# Fitting a nanobody to a helical face of a Luteimonas kinase domain

The surface this nanobody covers is almost entirely helical: a hydrophobic strip of isoleucine, alanine and leucine side chains, bordered by polar and charged ones. It belongs to a signal transduction histidine kinase dimerisation/phosphoacceptor domain-containing protein from an unclassified Luteimonas.

The target sequence, possibly one domain of that protein: MPPTPPLPPDVETRQAAWLHDLRNAANSVGIALEAVGLLLQHDDPAGAARNLARAQQDCERILQLVRAPARGDGLD

The starting binder, a 120-residue nanobody (VHH): QVQLVETGGGLVQAGGSLRLSCAASGNTSSISLMGWFRQAPGKQRELVAAINSLGSTLYADSVKGRFTISRDNTKGSVYLQMNSLKPEDTAVYYCAARVRVGESEYKTYWGRGTQVTVSS

Predicted starting complex, target first:
């Protein structure tokens, strides 16, 4: 079987951007959930709800990014 | 046990800048989240900014773009750079640390607070 050719440079750049976006979304989920825990302990349920919603939105973004990894070349 | 000491508060004119520092000591290896809260007279204490052990940050909408939280992993210190200050930012600022104390158990430690006053 022939070896897989290396990615073109513009695809490599978009794949790196995709990985960056994925890492950022995952990190945002993590800190938002930590903030939920903190805010519930300190009687700010409205703040906790806002951060839970932020975590849910970022989790949805993660799902979108991982369902289209081949599109890391900037398609749509 | 974690002890938190805030420094850097003071009086500044609107449009000015201040940098708050929070030094953590004690069992700091279990800190999962550090952040800044503020409390203005007659208001509830509100979260301003937070940073976790991975370096991710979070800001209240009212300070986004003006305030920056950062962490010095070498010293275990957390900083809040406050730019473009407004009179509405006047408050006592508290450092807080969320510490893992058991498998699913967390405890929050607070500093004594530092006053920030922004005059118009």
């Amino acid at each position: 079987m022939p070896p897989t050719p290396p990615l073109p440079p513009d695809v490599e750049t978009r794949q790196a951007a995709w990985l960056h976006d994925l890492r950022n979304a995952a990190n945002s989920v993590g800190i938002a959930l930590e903030a939920v825990g903190l805010l519930l302990q300190h009687d700010d349920p409205a703040g906790a709800a806002r951060n839970l919603a932020r975590a849910q939105q970022d989790c949805e973004r993660i799902l979108q990014l991982v369902r289209a990894p081949a599109r890391g070349d900037g398609l749509d | 046990q974690v002890q938190l000491v805030e420094t850097g508060g003071g009086l500044v004119q609107a449009g000015g800048s201040l940098r708050l520092s929070c030094a953590a000591s004690g069992n700091t290896s279990s800190i999962s989240l550090m952040g800044w809260f503020r409390q203005a007279p007659g208001k509830q204490r509100e979260l301003v900014a937070a940073i976790n052990s991975l370096g991710s940050t979070l800001y209240a909408d009212s300070v986004k773009g003006r305030f920056t939280i950062s962490r010095d992993n070498t010293k275990g210190s957390v900083y809040l750079q406050m730019n473009s200050l407004k009179p509405e930012d006047t408050a006592v600022y508290y450092c807080a640390a969320r510490v893992r104390v058991g498998e699913s158990e967390y405890k929050t430690y607070w500093g004594r607070g530092t006053q920030v006053t922004v005059s118009s």

All structures and outcomes here come from computational predictions of the interface rather than from measurements. Numbering is sequential along each chain and follows no antibody scheme. A script picks the replacements, always in the binder, and each candidate is compared with the parent sequence, the best design so far.

## 1. L33V/T57E/R98S

Problem: Binder L33 in CDR1 rests on target I31 and E34, T57 in CDR2 grazes target I31, and R98 in CDR3 lies against target G37 and L38. What does L33V/T57E/R98S do?

Solution: The modelled interaction gets weaker, with no reliable pose, so the starting design stays. Shorter side chains at 33 and 98 may leave the helix less covered, but no replacement is isolated.

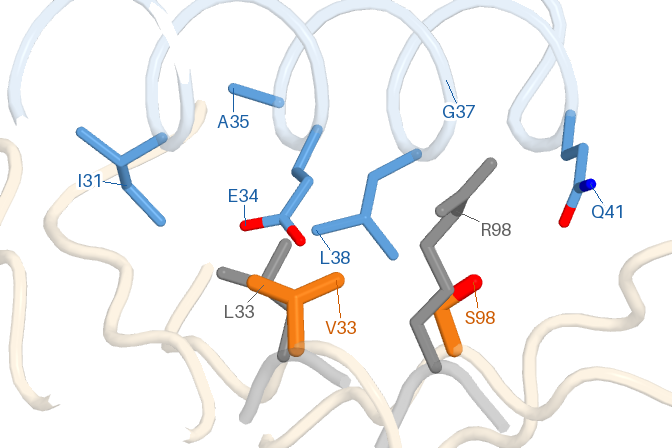
L33V and R98S near target I31, E34 and L38, with old side chains in gray, new ones in orange and target residues in blue. The close-ups each come from a single predicted structure, whose polar contacts are dashed; the text follows the consensus of the predictions, so the two can differ.

## 2. S32A/N52D/R98Y

Problem: Binder N52 in CDR2 packs against target I31 and hydrogen-bonds to target E34, which binder S32 only brushes. R98 covers target G37 and L38. How does S32A/N52D/R98Y fare?

Solution: It is computed to be strongly unfavorable and is dropped. The model cannot place it confidently, though one plausible cost is repulsion between the new aspartate and target E34.

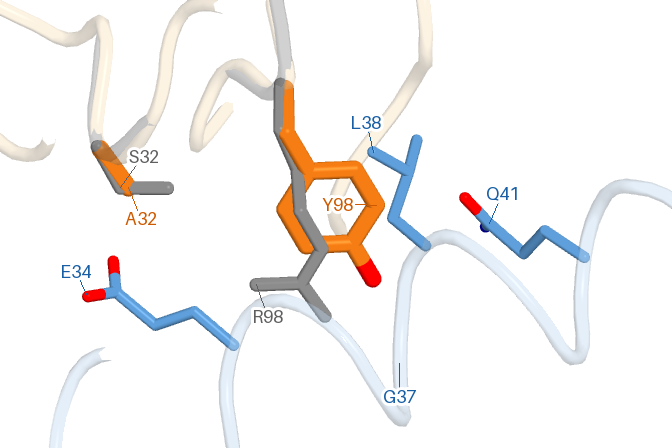
R98Y and S32A, laid onto the earlier design's pose, beside target E34, G37 and L38.

## 3. S32L/L33K/I51S/N52K

Problem: Binder L33 and N52 contact target I31 and E34, with binder S32 and I51 at the fringe of that patch. What follows from S32L/L33K/I51S/N52K?

Solution: This candidate is expected to reduce affinity sharply, and it is discarded without a dependable pose. Lysine could pair with glutamate, but burying its charge beside target I31 may cost more than the pairing returns.

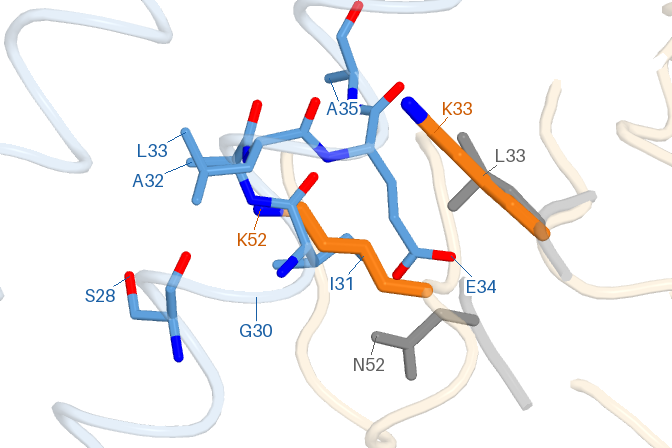
L33K and N52K, overlaid on the earlier pose, around target I31, E34 and A35.

## 4. N52F/S56D/T57V

Problem: In CDR2, N52 meets target I31 and E34, S56 sits against target N27 and I31, and T57 skims target I31. What is the effect of N52F/S56D/T57V?

Solution: The modelled interaction gets much weaker, and the parent sequence stands. No clear pose emerges. Phenylalanine lacks asparagine's hydrogen-bonding amide and may crowd the helix, although the other replacements could contribute.

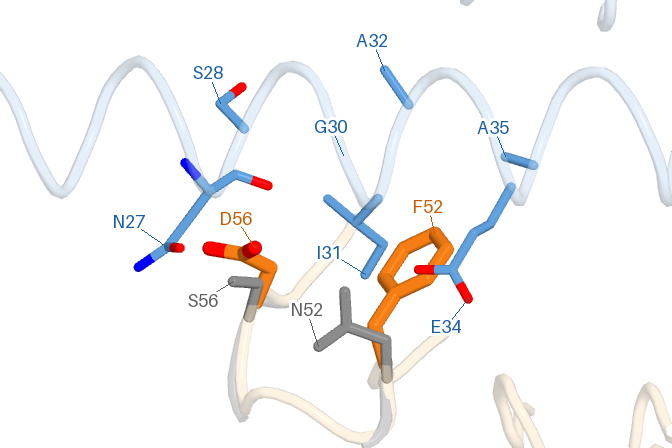
N52F and S56D, placed on the earlier pose, near target N27, I31 and E34.

## 5. T108Y

Problem: Binder T108 in CDR3 touches target L38 and H42 and hydrogen-bonds to target Q41 and H42. What happens with T108Y alone?

Solution: Predicted affinity is essentially unchanged, so threonine stays. The tyrosine lies on target G37, L38 and Q41 without the old hydrogen bonds. Elsewhere, binder S56 gains a hydrogen bond to target N27, while binder N52 and Y106 lose theirs to target E34 and Q41. Gains and losses appear to cancel.

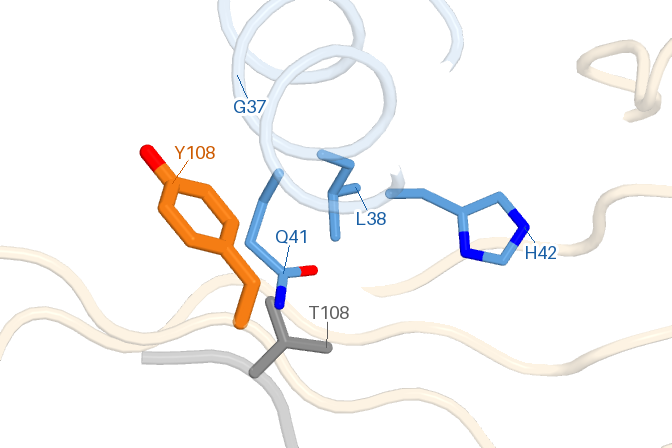
T108Y beside target G37, L38, Q41 and H42.

## 6. S56L/Y59H/R98D

Problem: Binder S56 contacts target N27 and I31, Y59 just reaches target R54, and R98 rests on target G37 and L38. How does S56L/Y59H/R98D compare?

Solution: A large loss of affinity is expected, and the candidate is set aside. With no trustworthy pose, the cause is uncertain, but aspartate at 98 would bring negative charge near target E34.

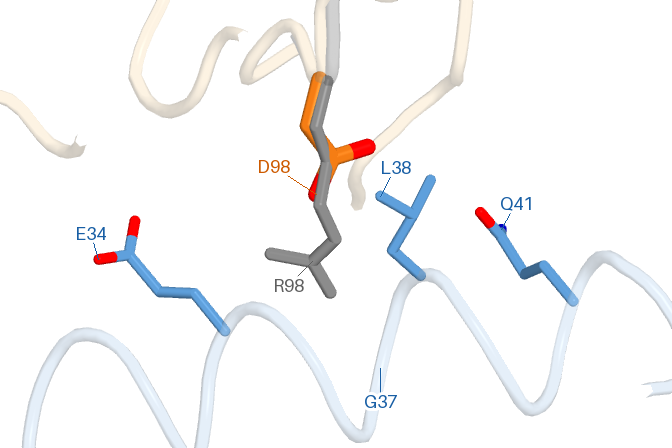
R98D, superimposed on the earlier pose, with target E34, G37 and L38.

## 7. S56T/Y59P/T108S

Problem: Binder S56 lies on target N27 and I31, Y59 grazes target R54, and T108 engages target L38, Q41 and H42. What comes of S56T/Y59P/T108S?

Solution: The combination is computed to be favorable and becomes the parent sequence. S108 hydrogen-bonds to target Q41 and the backbone of target L38, while T56 and P59 keep their predecessors' contacts. Binder framework residues Q44 and R45 gain hydrogen bonds to target R50, and binder N52 loses its bond to target E34. The added framework contact may explain the gain, though no single replacement can take credit.

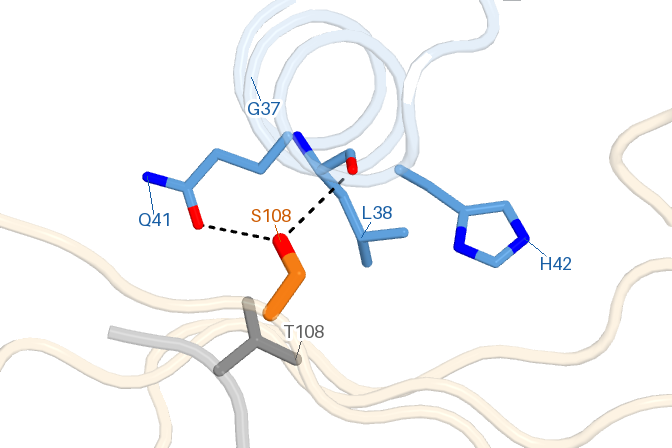
T108S next to target L38, Q41 and H42.

## 8. S32T/T56N/R98L

Problem: Binder S32 now hydrogen-bonds to target E34, and R98 forms a salt bridge with that glutamate while touching target L38. T56 covers target N27 and I31. What does S32T/T56N/R98L change?

Solution: The modelled interaction gets weaker, so nothing carries forward. T32 keeps the hydrogen bond, and N56 gains one to target N27 but leaves target I31. L98 preserves the packing without the salt bridge, which is a likely source of the loss.

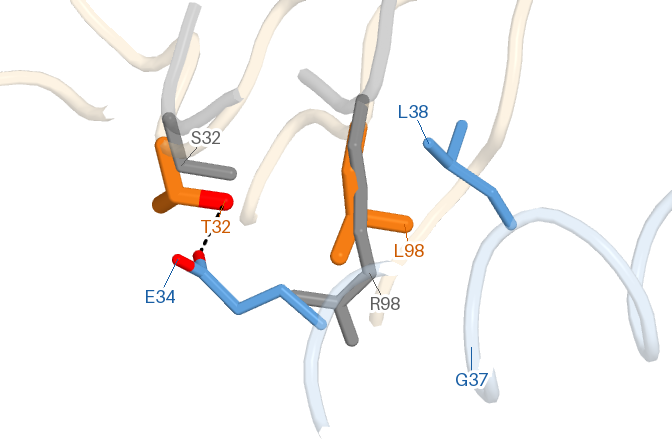
R98L and S32T facing target E34, G37 and L38.

## 9. P59A

Problem: Binder P59 in CDR2 makes only glancing contact with target R54. How does the design respond to P59A?

Solution: The replacement is computed to be about neutral, and proline remains. Alanine has no persistent target contact. This suggests that proline's rigid ring is not itself behind the gain in candidate 7.

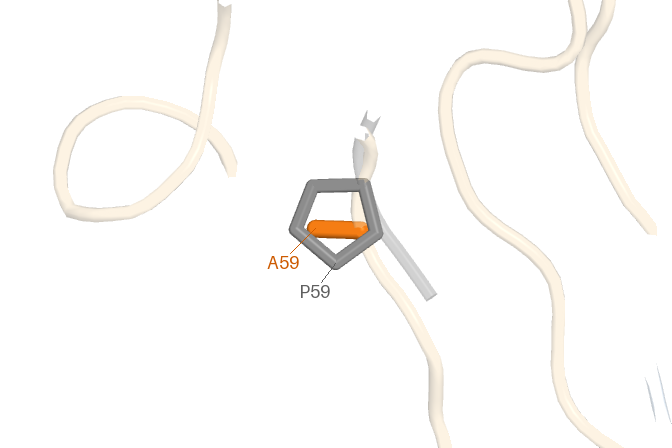
P59A, with no target residue close enough to be drawn.

## 10. N52R/L58Q/S108V

Problem: Binder N52 lightly touches target I31 and E34, L58 in CDR2 nestles against target S28, I31 and R54, and S108 hydrogen-bonds to target L38 and Q41. Where does N52R/L58Q/S108V lead?

Solution: It is expected to reduce affinity greatly and is not kept. The pose is unresolved. Arginine adds bulk, glutamine makes a hydrophobic contact polar, and valine removes a hydroxyl, so any of them might be responsible.

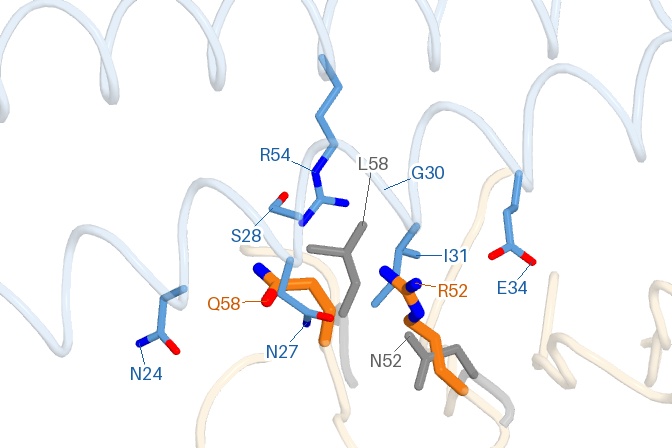
L58Q and N52R among target S28, I31, E34 and R54.

## 11. L33P/L58Y/K107R

Problem: Binder L33 covers target I31 and E34, L58 meets target S28, I31 and R54, and K107 brushes target Q41. What results from L33P/L58Y/K107R?

Solution: The set is computed to be highly unfavorable, leaving the parent sequence in place. There is no reliable pose to inspect. Proline may distort CDR1, and tyrosine may fit poorly in leucine's place.

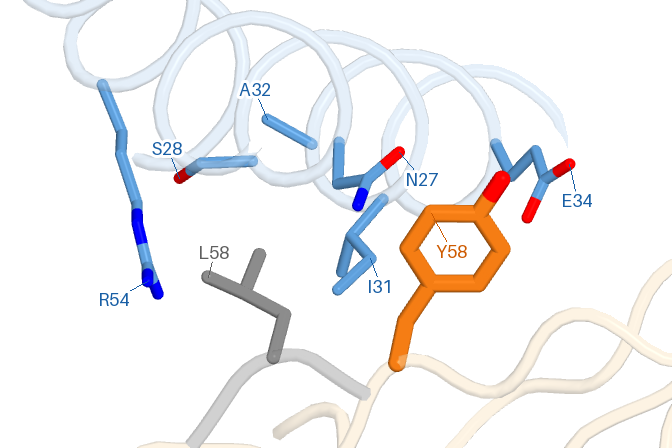
L58Y near target S28, I31, A32 and R54.

## 12. T56S

Problem: Binder T56 sits against target N27 and I31. What does T56S, a return to the starting residue, do?

Solution: The modelled interaction gets stronger, and serine is carried forward. It gives up packing with target I31 but hydrogen-bonds to target N27. Removing the methyl group probably lets the hydroxyl orient more freely. By inference, candidate 7 owes its gain to the changes at 59 or 108.

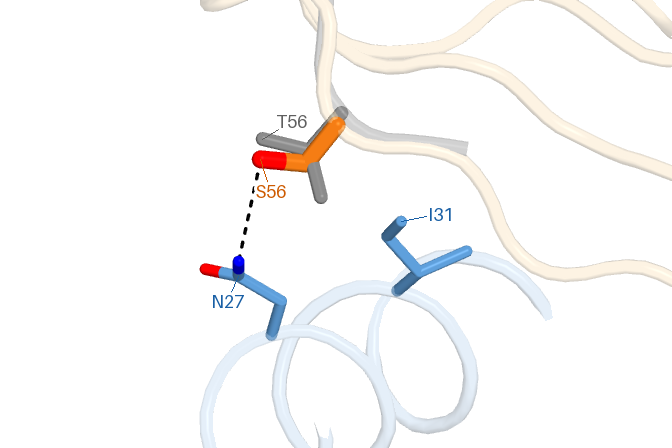
T56S alongside target N27 and I31.

## 13. T57I/L58Y/R98H

Problem: Binder T57 skims target I31, L58 contacts target S28, I31, A32 and R54, and R98 pairs with target E34 while covering target L38. How does T57I/L58Y/R98H perform?

Solution: It is expected to reduce affinity and is dropped. I57 stays peripheral, Y58 loses target S28 and A32, and binder N52 stops packing against target I31. H98 offers target E34 a hydrogen bond in place of the salt bridge. Poorer packing and weaker charge pairing could both matter.

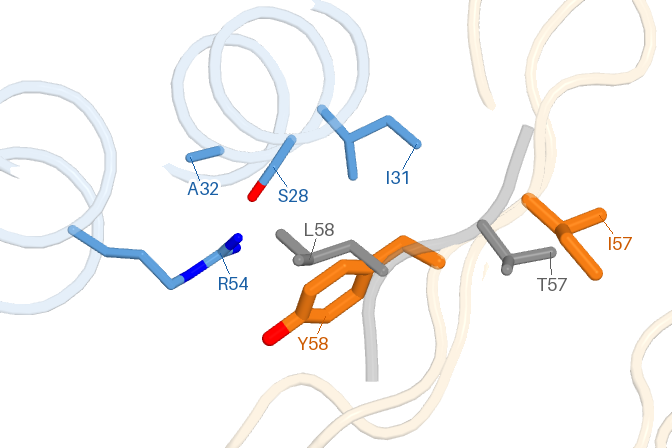
L58Y and T57I with target S28, I31, A32 and R54.

## 14. S32T/S56N/L58M/A97I

Problem: Binder S32 and S56 hydrogen-bond to target E34 and N27, respectively. L58 spans target S28, I31, A32 and R54, and A97 in CDR3 grazes target L38. What about S32T/S56N/L58M/A97I?

Solution: This candidate is expected to enhance affinity and becomes the parent sequence. The new residues keep the same partners, and binder R45 gains a salt bridge with target D44. That bridge or a closer fit by flexible methionine may help, but neither is isolated. T32 and N56 also appear in candidate 8, adding to the suspicion on R98L there.

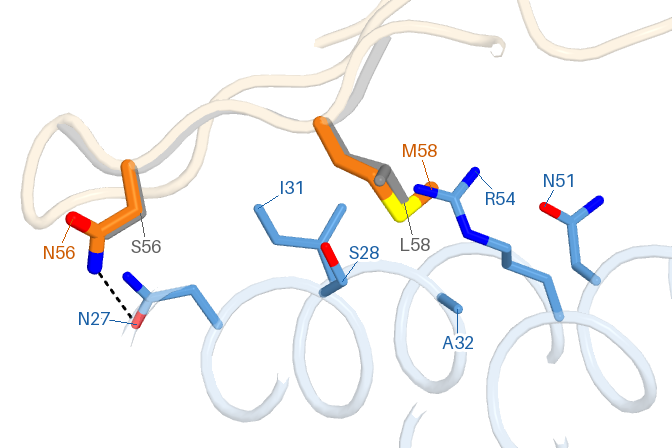
L58M and S56N against target N27, S28, I31, A32 and R54.

## 15. T32G/N52I/R98K/K107G

Problem: Target E34 takes a hydrogen bond from binder T32 and a salt bridge from binder R98. N52 rests on target I31, and K107 just reaches target Q41. What is the effect of T32G/N52I/R98K/K107G?

Solution: The modelled interaction gets far weaker, with no convincing pose, and the parent sequence holds. Lysine preserves the charge at 98, but the glycines may loosen the loops, and positions 32 and 52 lose their polar groups.

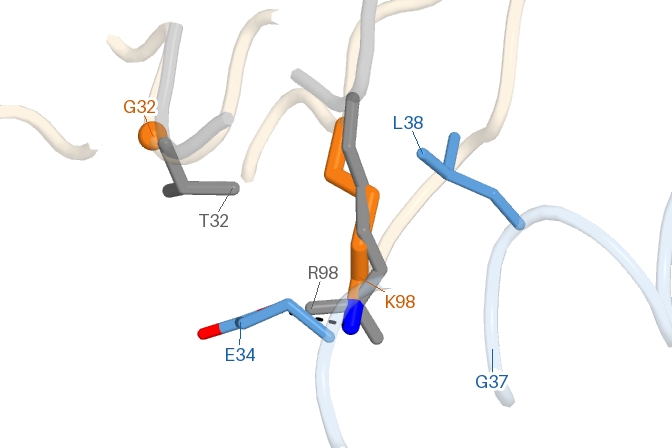
R98K and T32G near target E34, G37 and L38.

## 16. M58Y

Problem: Binder M58 lies across target S28, I31, A32 and R54. How does M58Y fare by itself?

Solution: It is computed to be unfavorable, so methionine stays. Tyrosine adds a hydrogen bond to target R54 but loses target A32, as it does in candidate 13. The rigid ring seems unable to settle where leucine and methionine do, and the new bond apparently does not compensate.

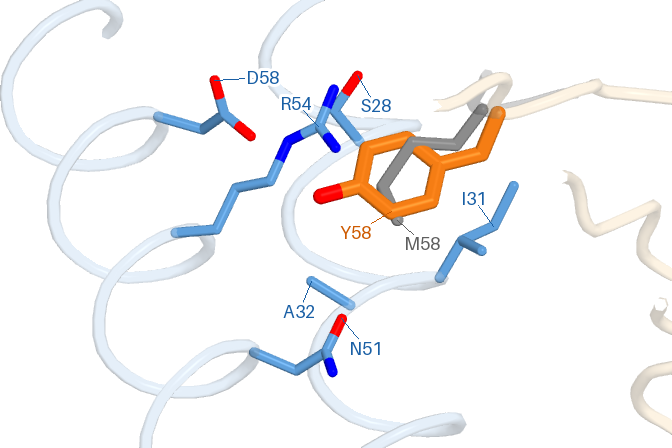
M58Y amid target S28, I31, A32 and R54.

## 17. N52H

Problem: Binder N52 leans on target I31. What happens with N52H?

Solution: The replacement is expected to reduce affinity, and asparagine is retained. Histidine still touches target I31, but binder N56 loses its hydrogen bond to target N27, and binder M58 no longer packs against target R54. The larger side chain probably nudges the rest of CDR2 out of position.

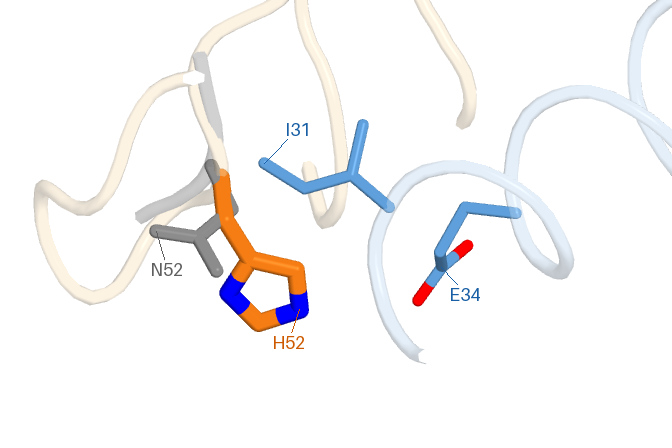
N52H beside target I31 and E34.

## 18. L33Y/N52I/Y106W/S108R

Problem: Binder L33 and N52 share target I31. In CDR3, Y106 makes a backbone hydrogen bond with target Q41, and S108 bonds to the same glutamine while touching target L38. What does L33Y/N52I/Y106W/S108R bring?

Solution: The result is computed to be very unfavorable and is discarded. The model finds no firm placement, perhaps because bulkier side chains at both patches hold the binder away from the helix.

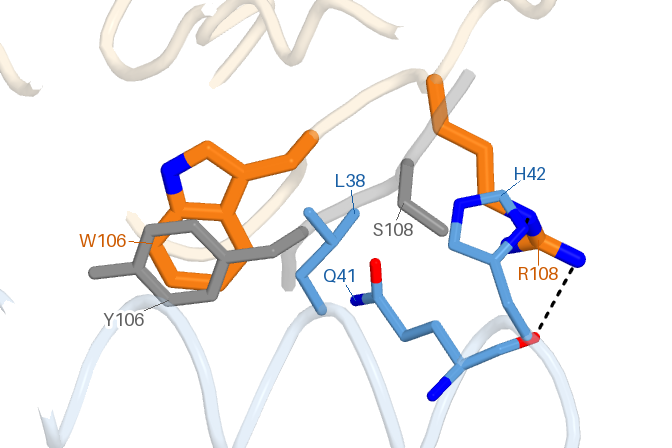
S108R and Y106W by target L38, Q41 and H42.

## 19. T32Y/Y106D/S108D

Problem: Binder T32 hydrogen-bonds to target E34, while binder Y106 and S108 do so with target Q41. How does T32Y/Y106D/S108D compare?

Solution: The modelled interaction gets much weaker, and the parent sequence is kept. Y32 touches target E34, and D108 touches target L38 and Q41, all without hydrogen bonds. D106 has no lasting contact. Binder R98 picks up target G37, but binder R45 loses its salt bridge to target D44. The missing polar contacts likely outweigh the added packing.

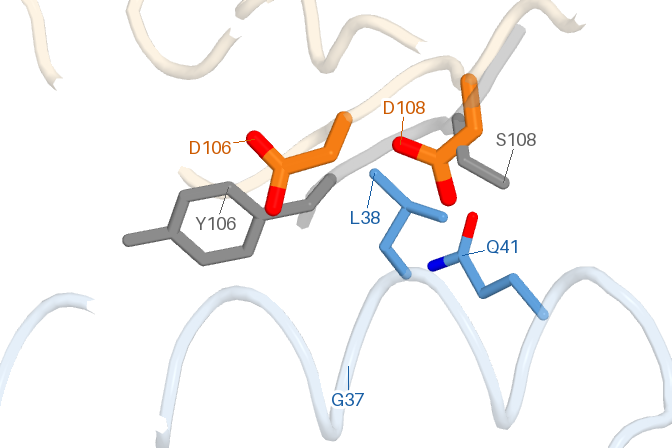
S108D and Y106D near target G37, L38 and Q41.

## What this target wants from a binder

Candidate 14 is the best design overall, carrying S32T/S56N/L58M/Y59P/A97I/T108S relative to the start. Its modelled interaction is far stronger than the starting design's, although the interface is predicted with only moderate confidence.

The final sequence: QVQLVETGGGLVQAGGSLRLSCAASGNTSSITLMGWFRQAPGKQRELVAAINSLGNTMPADSVKGRFTISRDNTKGSVYLQMNSLKPEDTAVYYCAIRVRVGESEYKSYWGRGTQVTVSS

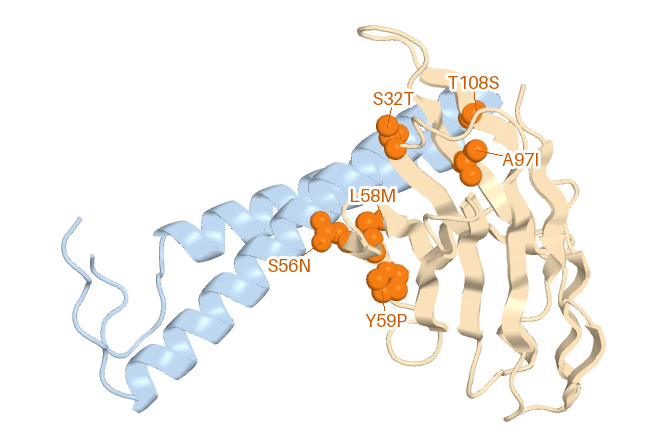
The whole final complex, with the target in pale blue, the binder in pale orange and side chains that differ from the start as orange spheres.

The predictions favor close hydrophobic cover along the helix. Binder L33 and a flexible, nonaromatic residue at 58 cover target I31, while framework F37 and W110 of the binder, never varied here, cover target L38 and L39.

Around that strip, they favor matched polar partners: serine or asparagine at binder 56 for target N27, a small hydroxyl side chain at 32 and arginine at 98 for target E34, and serine at 108 for target Q41, although tyrosine there is neutral in the starting design. Binder Q44 and R45 extend the interface to target R50, and R45 also pairs with target D44. Several of these preferences rest on combined replacements and remain tentative.

The clearest things to avoid, each computed to be unfavorable alone, are tyrosine at binder 58 and histidine at 52. More broadly, every candidate that replaces binder L33, N52 or R98 is predicted to bind more weakly, as is the one with aspartates at 106 and 108.